# Reading a Nanobody Interface, Variant by Variant

The target is a DUF4102 domain-containing protein from Paracoccus.

Target sequence: MRNRERLTEKLVRAAERRVKAWQIFDTEVLGLSICIYPSGGRSFMFDYRAAGRQRRLTIGRWPEWNVTAARERAKALRRVIDSGLDPLSEREEIREAPRFPDLVDR

Starting nanobody, numbered sequentially along the chain: QVKLEESGGGLVQAGGSLRLSCAASGSTGRLFNMGWFRQAPGKEREFVADILAILGIAYYADSVKGRFTIYRDNYKNTVYLQMNSLKPEDTAVYYCNAGKGIGIPPYWGQGTQVTVSS

The predicted pose of the binder on its target:
């Protein structure tokens, strides 16, 4: 059973770290969550599906990214996905392949 | 490895306009996003605007929607923030921000001061 709450600055600030990383999923923006690490660090995550794959993208660290900003970025990422693109496929190509400058226009 | 250089800040009267620029240099590869945060004295740094590399999708903090426009020069690794109808509460140091993707901390510029007088 997932932890689901309407994310607020107060909730994110007050959430207690645990022995293992844990998450609170936002009820306003589907796929958005805050992950609370054992170190006490907190990061917003965005879960989505693209081309039949379940994917996760890190939005940013709290408090530099607050709840309102994270929601705006999640909505912007949703528009990319709804246009038929997978943001992580572009990043995976850069990460995994040897650099082929003459092939950059794919 | 990526260096961000802001310019265009200054002093302006309320109701006026400024355009900020941020140029990325160094190992810029494919940047995932470029954007702006701001910090007023005694306040936390807050999100202002960002533009995603994919499809050039821009998004904004509610406090600046309709007044600020972010846009990118695809050939120069440069992002601009056009700030119209400036208010005294827009007074802050504006920081450029850029990311390469998951697991990589974002890059930050040194900041440029914007001061809006009444």
């Amino acid at each position: 059973m997932r932890n689901r709450e309407r994310l607020t600055e107060k909730l994110v600030r007050a959430a207690e770290r645990r022995v293992k990383a844990w998450q609170i999923f936002d009820t306003e923006v589907l796929g958005l969550s805050i992950c609370i690490y054992p170190s006490g660090g907190r990061s917003f995550m965005f879960d989505y599906r693209a081309a039949g794959r379940q994917r996760r993208l890190t939005i940013g660290r709290w408090p530099e990214w607050n709840v309102t900003a994270a929601r705006e970025r999640a909505k912007a990422l949703r528009r990319v996905i709804d246009s038929g693109l997978d943001p992580l496929s572009e990043r995976e190509e850069i990460r995994e392949a040897p650099r082929f400058p003459d092939l950059v226009d794919r | 490895q990526v260096k961000l250089e802001e310019s265009g800040g200054g002093l302006v009267q309320a109701g006026g306009s400024l355009r900020l620029s941020c140029a990325a240099s160094g190992s810029t590869g494919r940047l995932f996003n470029m954007g702006w945060f701001r910090q007023a004295p005694g306040k936390e740094r807050e999100f202002v605007a960002d533009i995603l590399a994919i499809l050039g999708i821009a998004y904004y903090a509610d406090s600046v929607k309709g007044r600020f426009t972010i846009y990118r020069d695809n050939y120069k690794n440069t992002v601009y923030l056009q700030m119209n109808s400036l208010k005294p509460e827009d007074t802050a140091v504006y920081y450029c921000n850029a990311g390469k993707g998951i697991g990589i901390p974002p890059y930050w510029g040194q900041g440029t001061q914007v001061t809006v007088s009444s």

All structures and changes in binding described here are computed predictions, not measurements.

## The CDR loops

The binder's Arg30 forms a salt bridge with target Glu90 and rests on Ile94, its Asn33 grazes target Arg73, and its Ile102 lies against target Leu57, Thr58 and Leu88. Would you expect R30S/N33S/I102P to make a better or a worse binder?

Result: A far worse binder, by prediction. The model finds no reliable placement for it. Losing a salt bridge and a large hydrophobic side chain could explain this, but no single substitution can be blamed. The starting design remains the parent sequence, the one from which variants are made.

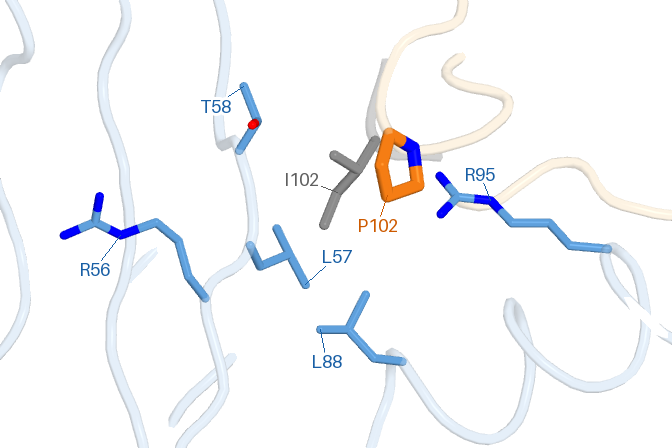
I102P laid onto the parent's pose near target Leu57, Thr58 and Leu88, with the old side chain gray, the new one orange and target residues blue. The close-ups each come from a single predicted structure, whose polar contacts are dashed; the description keeps to bonds found in a majority of the models.

Gly103, in the binder's CDR3, has no lasting contact with the target. If the G103E variant were made, would it lose grip?

Result: Yes, its predicted grip loosens greatly. No dependable pose emerges, so the contacts offer no explanation, and the variant is dropped.

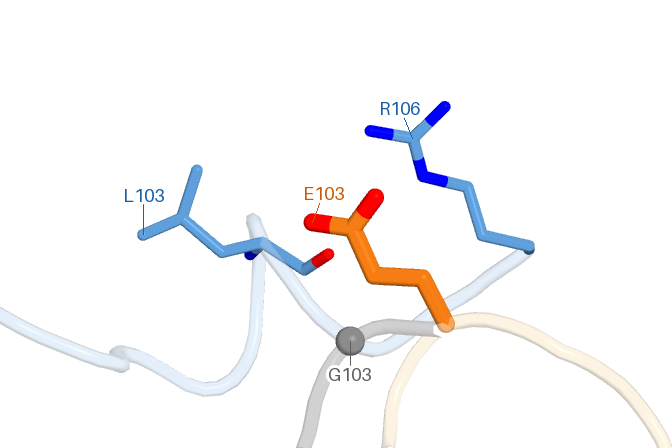
G103E in the binder, with the target's Leu103 and Arg106.

Binder Phe32 touches target Arg73, Pro87 and Arg91. In CDR2, Ala58 brushes target Arg79, while Tyr59 nestles among target Trp65, Glu72, Arg73 and Ala76. Is the interaction likely to be reinforced by F32L/A58G/Y59D?

Result: No, it is predicted to be severely undermined, with no convincing fit to the target. Two aromatic rings disappear together, and the aspartate would bring a negative charge near target Glu72. Any of these changes may contribute.

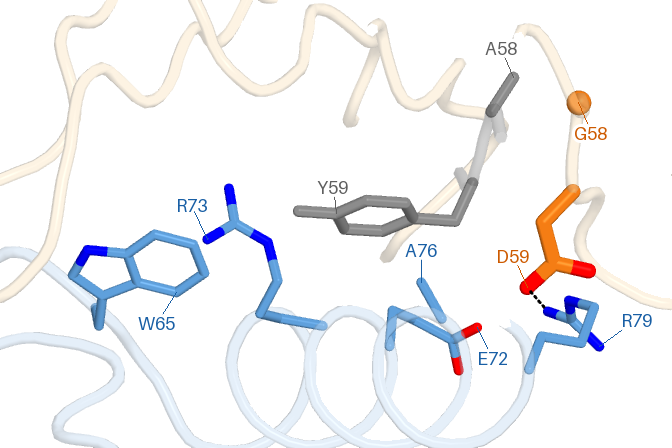
Y59D and A58G, with target Trp65, Glu72, Arg73, Ala76 and Arg79.

In the binder, Asn33 only skims target Arg73, Leu52 sits on target Ala76, and Gly103 has no steady partner. Is the N33H/L52I/G103E variant predicted to bind more strongly?

Result: Yes, it is predicted to bind far more strongly, and it becomes the parent sequence. His33 still only skims target Arg73, but Ile52 reaches target Val80 as well as Ala76. Glu103 lies along target Leu57 and Leu88 and hydrogen bonds to both the backbone and side chain of Thr58.

The pose also shifts. Binder Asp62 meets target Thr68 and binder Ile102 meets target Leu77, while binder Ile54 leaves target Val80, Pro87 and Glu90. A closer fit to the helix and new hydrogen bonds to the strand plausibly work together. Since G103E alone fares so badly, its effect evidently depends on the substitutions that accompany it.

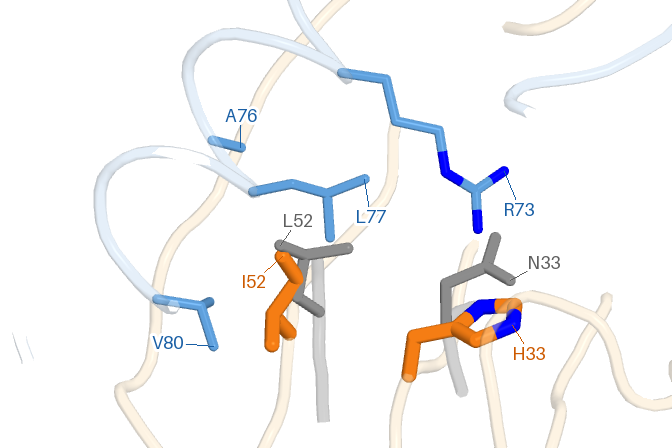
L52I and N33H, with target Arg73, Ala76, Leu77 and Val80.

## The target's strand and central helix

Binder Gly29 has no steady contact, His33 is just within reach of target Arg73, and Glu103 engages target Leu57, Thr58 and Leu88. If we swap in G29K/H33D/E103L, does the binder hold on any differently?

Result: Not really; the modelled hold is about the same, and the parent sequence stays. Lys29 finds no partner, and Leu103 keeps only target Leu88. Binder Asp33 and Asp50 both form salt bridges with target Arg73. The binder's Arg30 and Phe32 gain target Glu92 and Leu77 respectively, while its Leu55 loses target Val80. The new contacts may offset the lost hydrogen bonds.

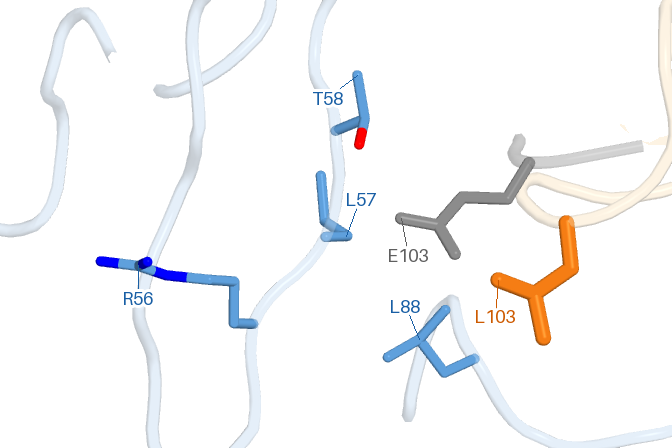
E103L, with target Arg56, Leu57, Thr58 and Leu88.

Binder Gly29 and Ile104 make no lasting contacts, whereas Tyr59 sits among target Trp65, Glu72, Arg73 and Ala76 and now hydrogen bonds to Arg73. Does G29P/Y59R/I104F give a better or a worse binder?

Result: A much worse one in the model, which cannot settle on a pose. Arginine next to target Arg73 may be repelled, though the proline or phenylalanine could also disturb its own loop.

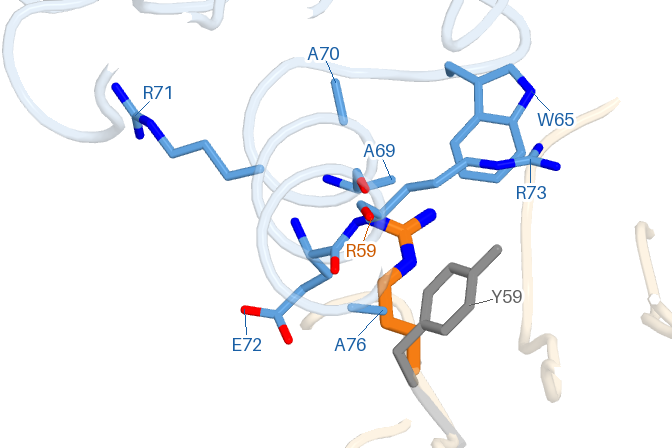
Y59R laid onto the parent's pose, with target Trp65, Glu72, Arg73 and Ala76.

Y59K alone exchanges that tyrosine for a flexible, positively charged chain beside target Glu72 and Arg73. Would this variant lose grip?

Result: Yes, its computed grip is far looser, and its placement is uncertain. Lysine could in principle pair with target Glu72, but that apparently cannot replace a flat ring lying between Trp65 and the helix.

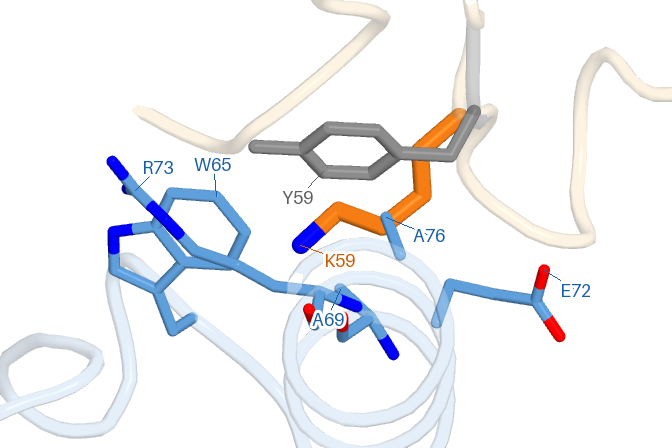
Y59K laid onto the parent's pose, with target Trp65, Ala69, Glu72, Arg73 and Ala76.

Binder Glu103 both touches target Leu57 and Leu88 and hydrogen bonds to Thr58. Is the interaction likely to be reinforced by the hydrophobic substitution E103I?

Result: No, it is expected to be greatly undermined. Ile103 gives up those partners and merely brushes target Glu90, while target Leu77 trades contact with binder Ile102 for Phe32. Isoleucine's side chain cannot hydrogen bond to the strand. The earlier leucine variant may escape the same cost through its different shape or its accompanying salt bridges.

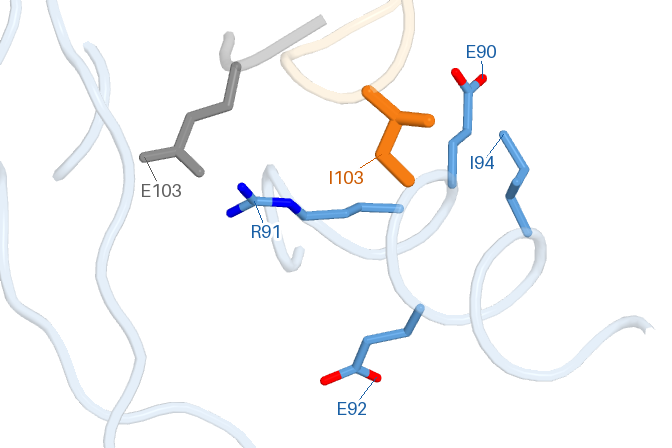
E103I, with the parent laid onto the new pose near target Glu90, Arg91, Glu92 and Ile94.

Y59G removes the binder side chain that touches target Trp65, Glu72, Arg73 and Ala76. Is this variant predicted to bind more strongly?

Result: No, it is predicted to bind far more weakly, without a trustworthy pose. Glycine adds no charge, which suggests that losing the tyrosine is costly in itself, although extra backbone flexibility may also matter.

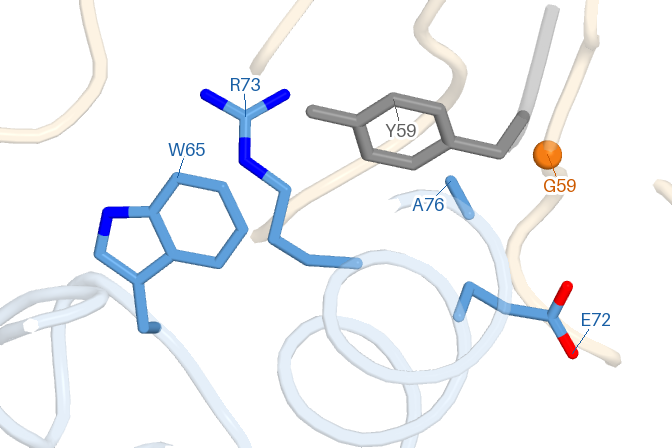
Y59G, with target Trp65, Glu72, Arg73 and Ala76.

Binder Ile57 rests on target Ala76 and Arg79, next to the site that binder Tyr59 fills, while Glu103 holds the target's strand at Thr58. With I57D/Y59I/E103G swapped in, does the binder hold on any differently?

Result: Yes, it loses hold in the prediction, and the pose shifts. Asp57 forms a salt bridge with target Arg79. Ile59 keeps target Trp65, Glu72 and Arg73 but loses Ala76 and the hydrogen bond, and Gly103 scarcely reaches target Leu88.

Among other changes, binder Asp50 pairs with target Arg73, while binder Lys65 loses its salt bridge to target Glu72. The new charge pairs seem not to repay the lost packing and polar contacts, though the three effects cannot be separated.

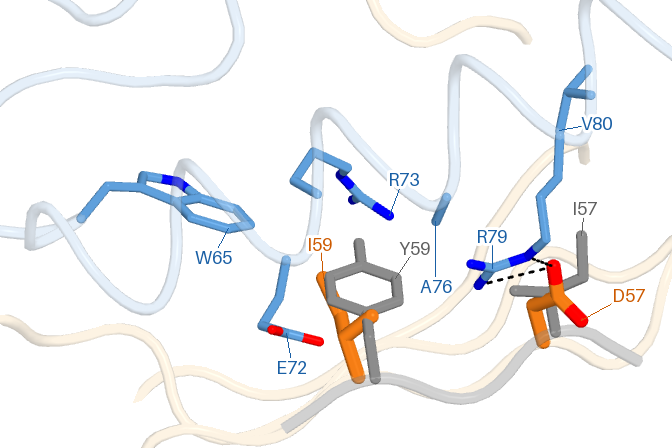
Y59I and I57D, with target Trp65, Glu72, Arg73, Ala76, Arg79 and Val80.

## Hydrophobic contacts of CDR1 and CDR2

In the parent sequence, binder Phe32 lies against target Pro87. Would you judge F32L a better or a worse binder?

Result: A far worse binder, as modelled. Leu32 still touches target Pro87. Binder Glu103 loses its hydrogen bond to the side chain of target Thr58, yet binder Asp50 gains a salt bridge with target Arg73, and binder Asp62 moves clear of the like charge on target Glu72. These contacts do not readily explain so large a loss. Aromatic rings often stack well on proline, and leucine may be a poor stand-in.

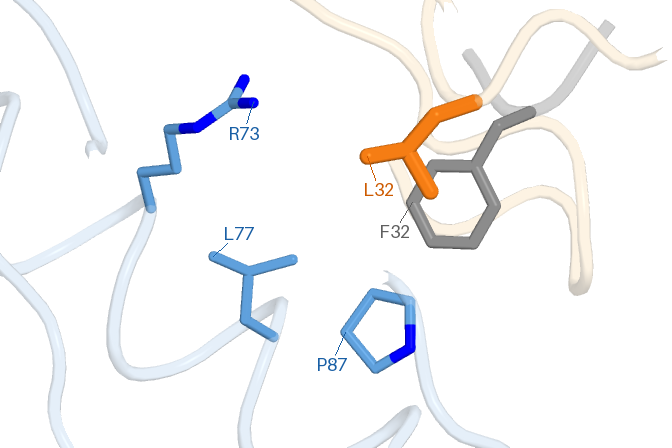
F32L, with target Arg73, Leu77 and Pro87.

Binder Ile54, in CDR2, touches Leu85 in a target loop. If the I54F variant were made, would it lose grip?

Result: No, its predicted grip stays about the same, and the substitution is not kept. Phe54 has no steady contact, and binder Asp62 again moves away from target Glu72. The contact with target Leu85 probably contributes little.

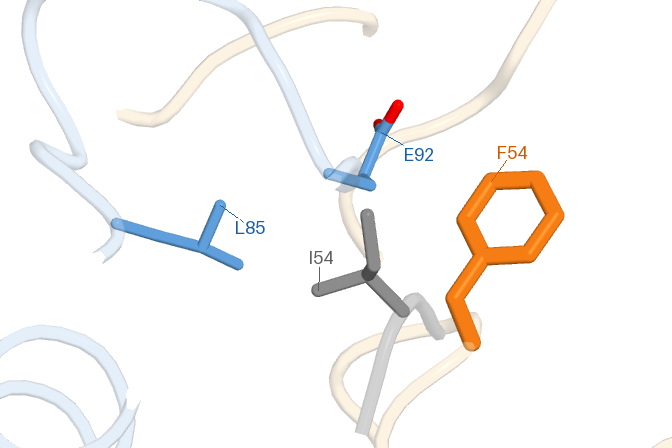
I54F, with target Leu85 and Glu92.

Y59W puts a larger aromatic group where binder Tyr59 meets target Trp65, Glu72, Arg73 and Ala76. Is this likely to reinforce the interaction?

Result: No, the computed interaction is badly undermined, and no clear pose remains. Being aromatic is apparently not enough. The site seems to suit tyrosine's size and its hydrogen bond to target Arg73.

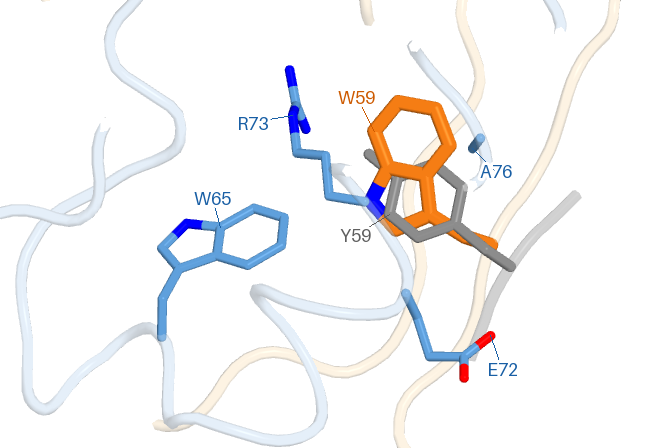
Y59W, with target Trp65, Glu72, Arg73 and Ala76.

## The surface around target Glu90 and Arg91

Gly101, in the binder's CDR3, has no lasting partner on the target. If we swap in G101S, does the binder hold on any differently?

Result: Yes, it is predicted to hold on better, and this variant becomes the parent sequence. Ser101 rests against target Arg91, and binder Phe32 gains target Leu77. A small side chain may fill unused space while making the loop less flexible.

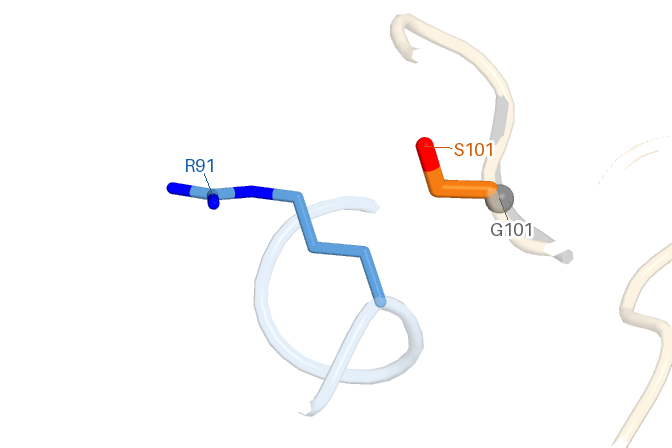
G101S, with target Arg91.

Binder Lys100 grazes target Arg91, on which Ser101 also rests. Binder Glu103 touches target Leu57 and Leu88 and hydrogen bonds to the Thr58 backbone. Is K100V/S101N/E103I predicted to bind more strongly?

Result: No, it is predicted to bind more weakly. Val100 has no steady partner, and Asn101 and Ile103 only brush target Pro87 and Leu88 respectively. The likely cost is that these positions let go of both the target's Arg91 and its strand.

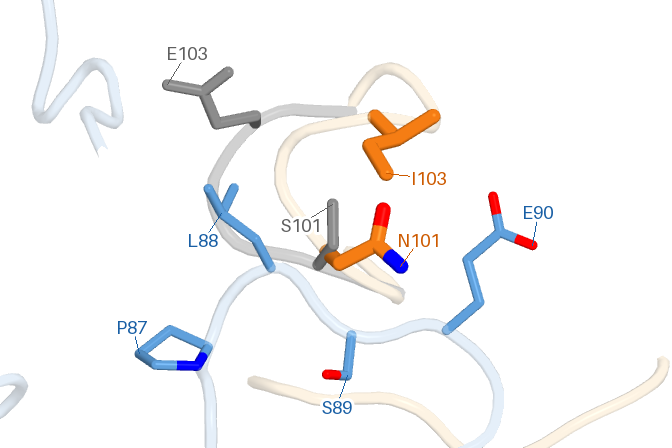
E103I and S101N, with the parent laid onto the new pose near target Pro87, Leu88, Ser89 and Glu90.

Binder Arg30 pairs with target Glu90, Phe32 lies on target Leu77, Pro87 and Glu90, and Glu103 engages target Leu57, Thr58 and Leu88. Does R30I/F32R/E103Q change the binder's hold?

Result: Yes, its modelled hold is far weaker, and it cannot be placed reliably. The variant removes a salt bridge, puts a charge on a largely hydrophobic patch and neutralizes the glutamate facing the strand. Each could play a part.

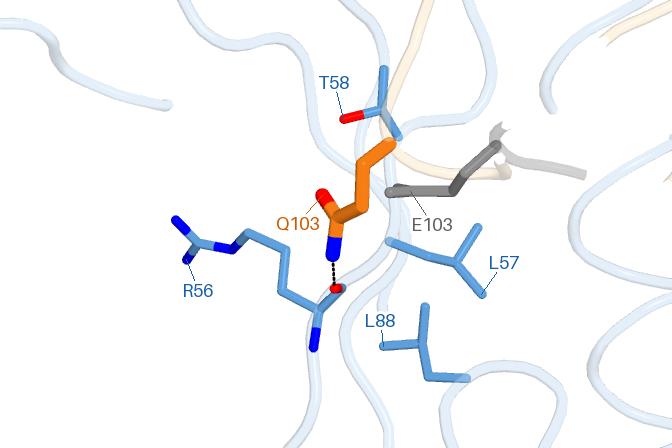
E103Q, with target Arg56, Leu57, Thr58 and Leu88.

## The whole interface

The best design carries N33H/L52I/G101S/G103E. Its interface is modelled with confidence, and it is predicted to bind far better than the starting nanobody.

Best design: QVKLEESGGGLVQAGGSLRLSCAASGSTGRLFHMGWFRQAPGKEREFVADIIAILGIAYYADSVKGRFTIYRDNYKNTVYLQMNSLKPEDTAVYYCNAGKSIEIPPYWGQGTQVTVSS

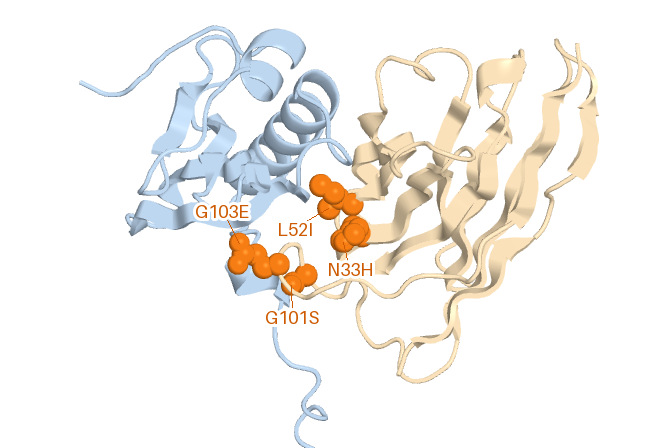
The whole complex, with the target pale blue, the binder pale orange and the side chains changed by N33H/L52I/G101S/G103E as orange spheres.

The predictions favor two particular aromatic residues in the binder: Tyr59, between target Trp65 and the helix bearing Arg73, and Phe32, against target Pro87. Alongside them, the best design covers target Ala76 and Val80 with the aliphatic Ile52, Leu55 and Ile57, and target Trp65 with framework Phe37 and Phe47. Its Arg30, Arg45 and Lys65 form salt bridges with target Glu90, Glu64 and Glu72 respectively.

In CDR3, the predictions favor a small serine at 101 against target Arg91, with hydrophobic Ile102 retained beside it. They favor glutamate at 103, hydrogen bonding to the target's Thr58 backbone, though that benefit is seen only together with binder His33 and Ile52.

Binder position 54 tolerates phenylalanine without gain. The predictions argue against replacing Tyr59 or Phe32, even with similar residues, and against making position 103 hydrophobic without compensation. Nor do they reward salt bridges as a matter of course: none of the variants that add one to target Arg73 or Arg79 improves on its parent.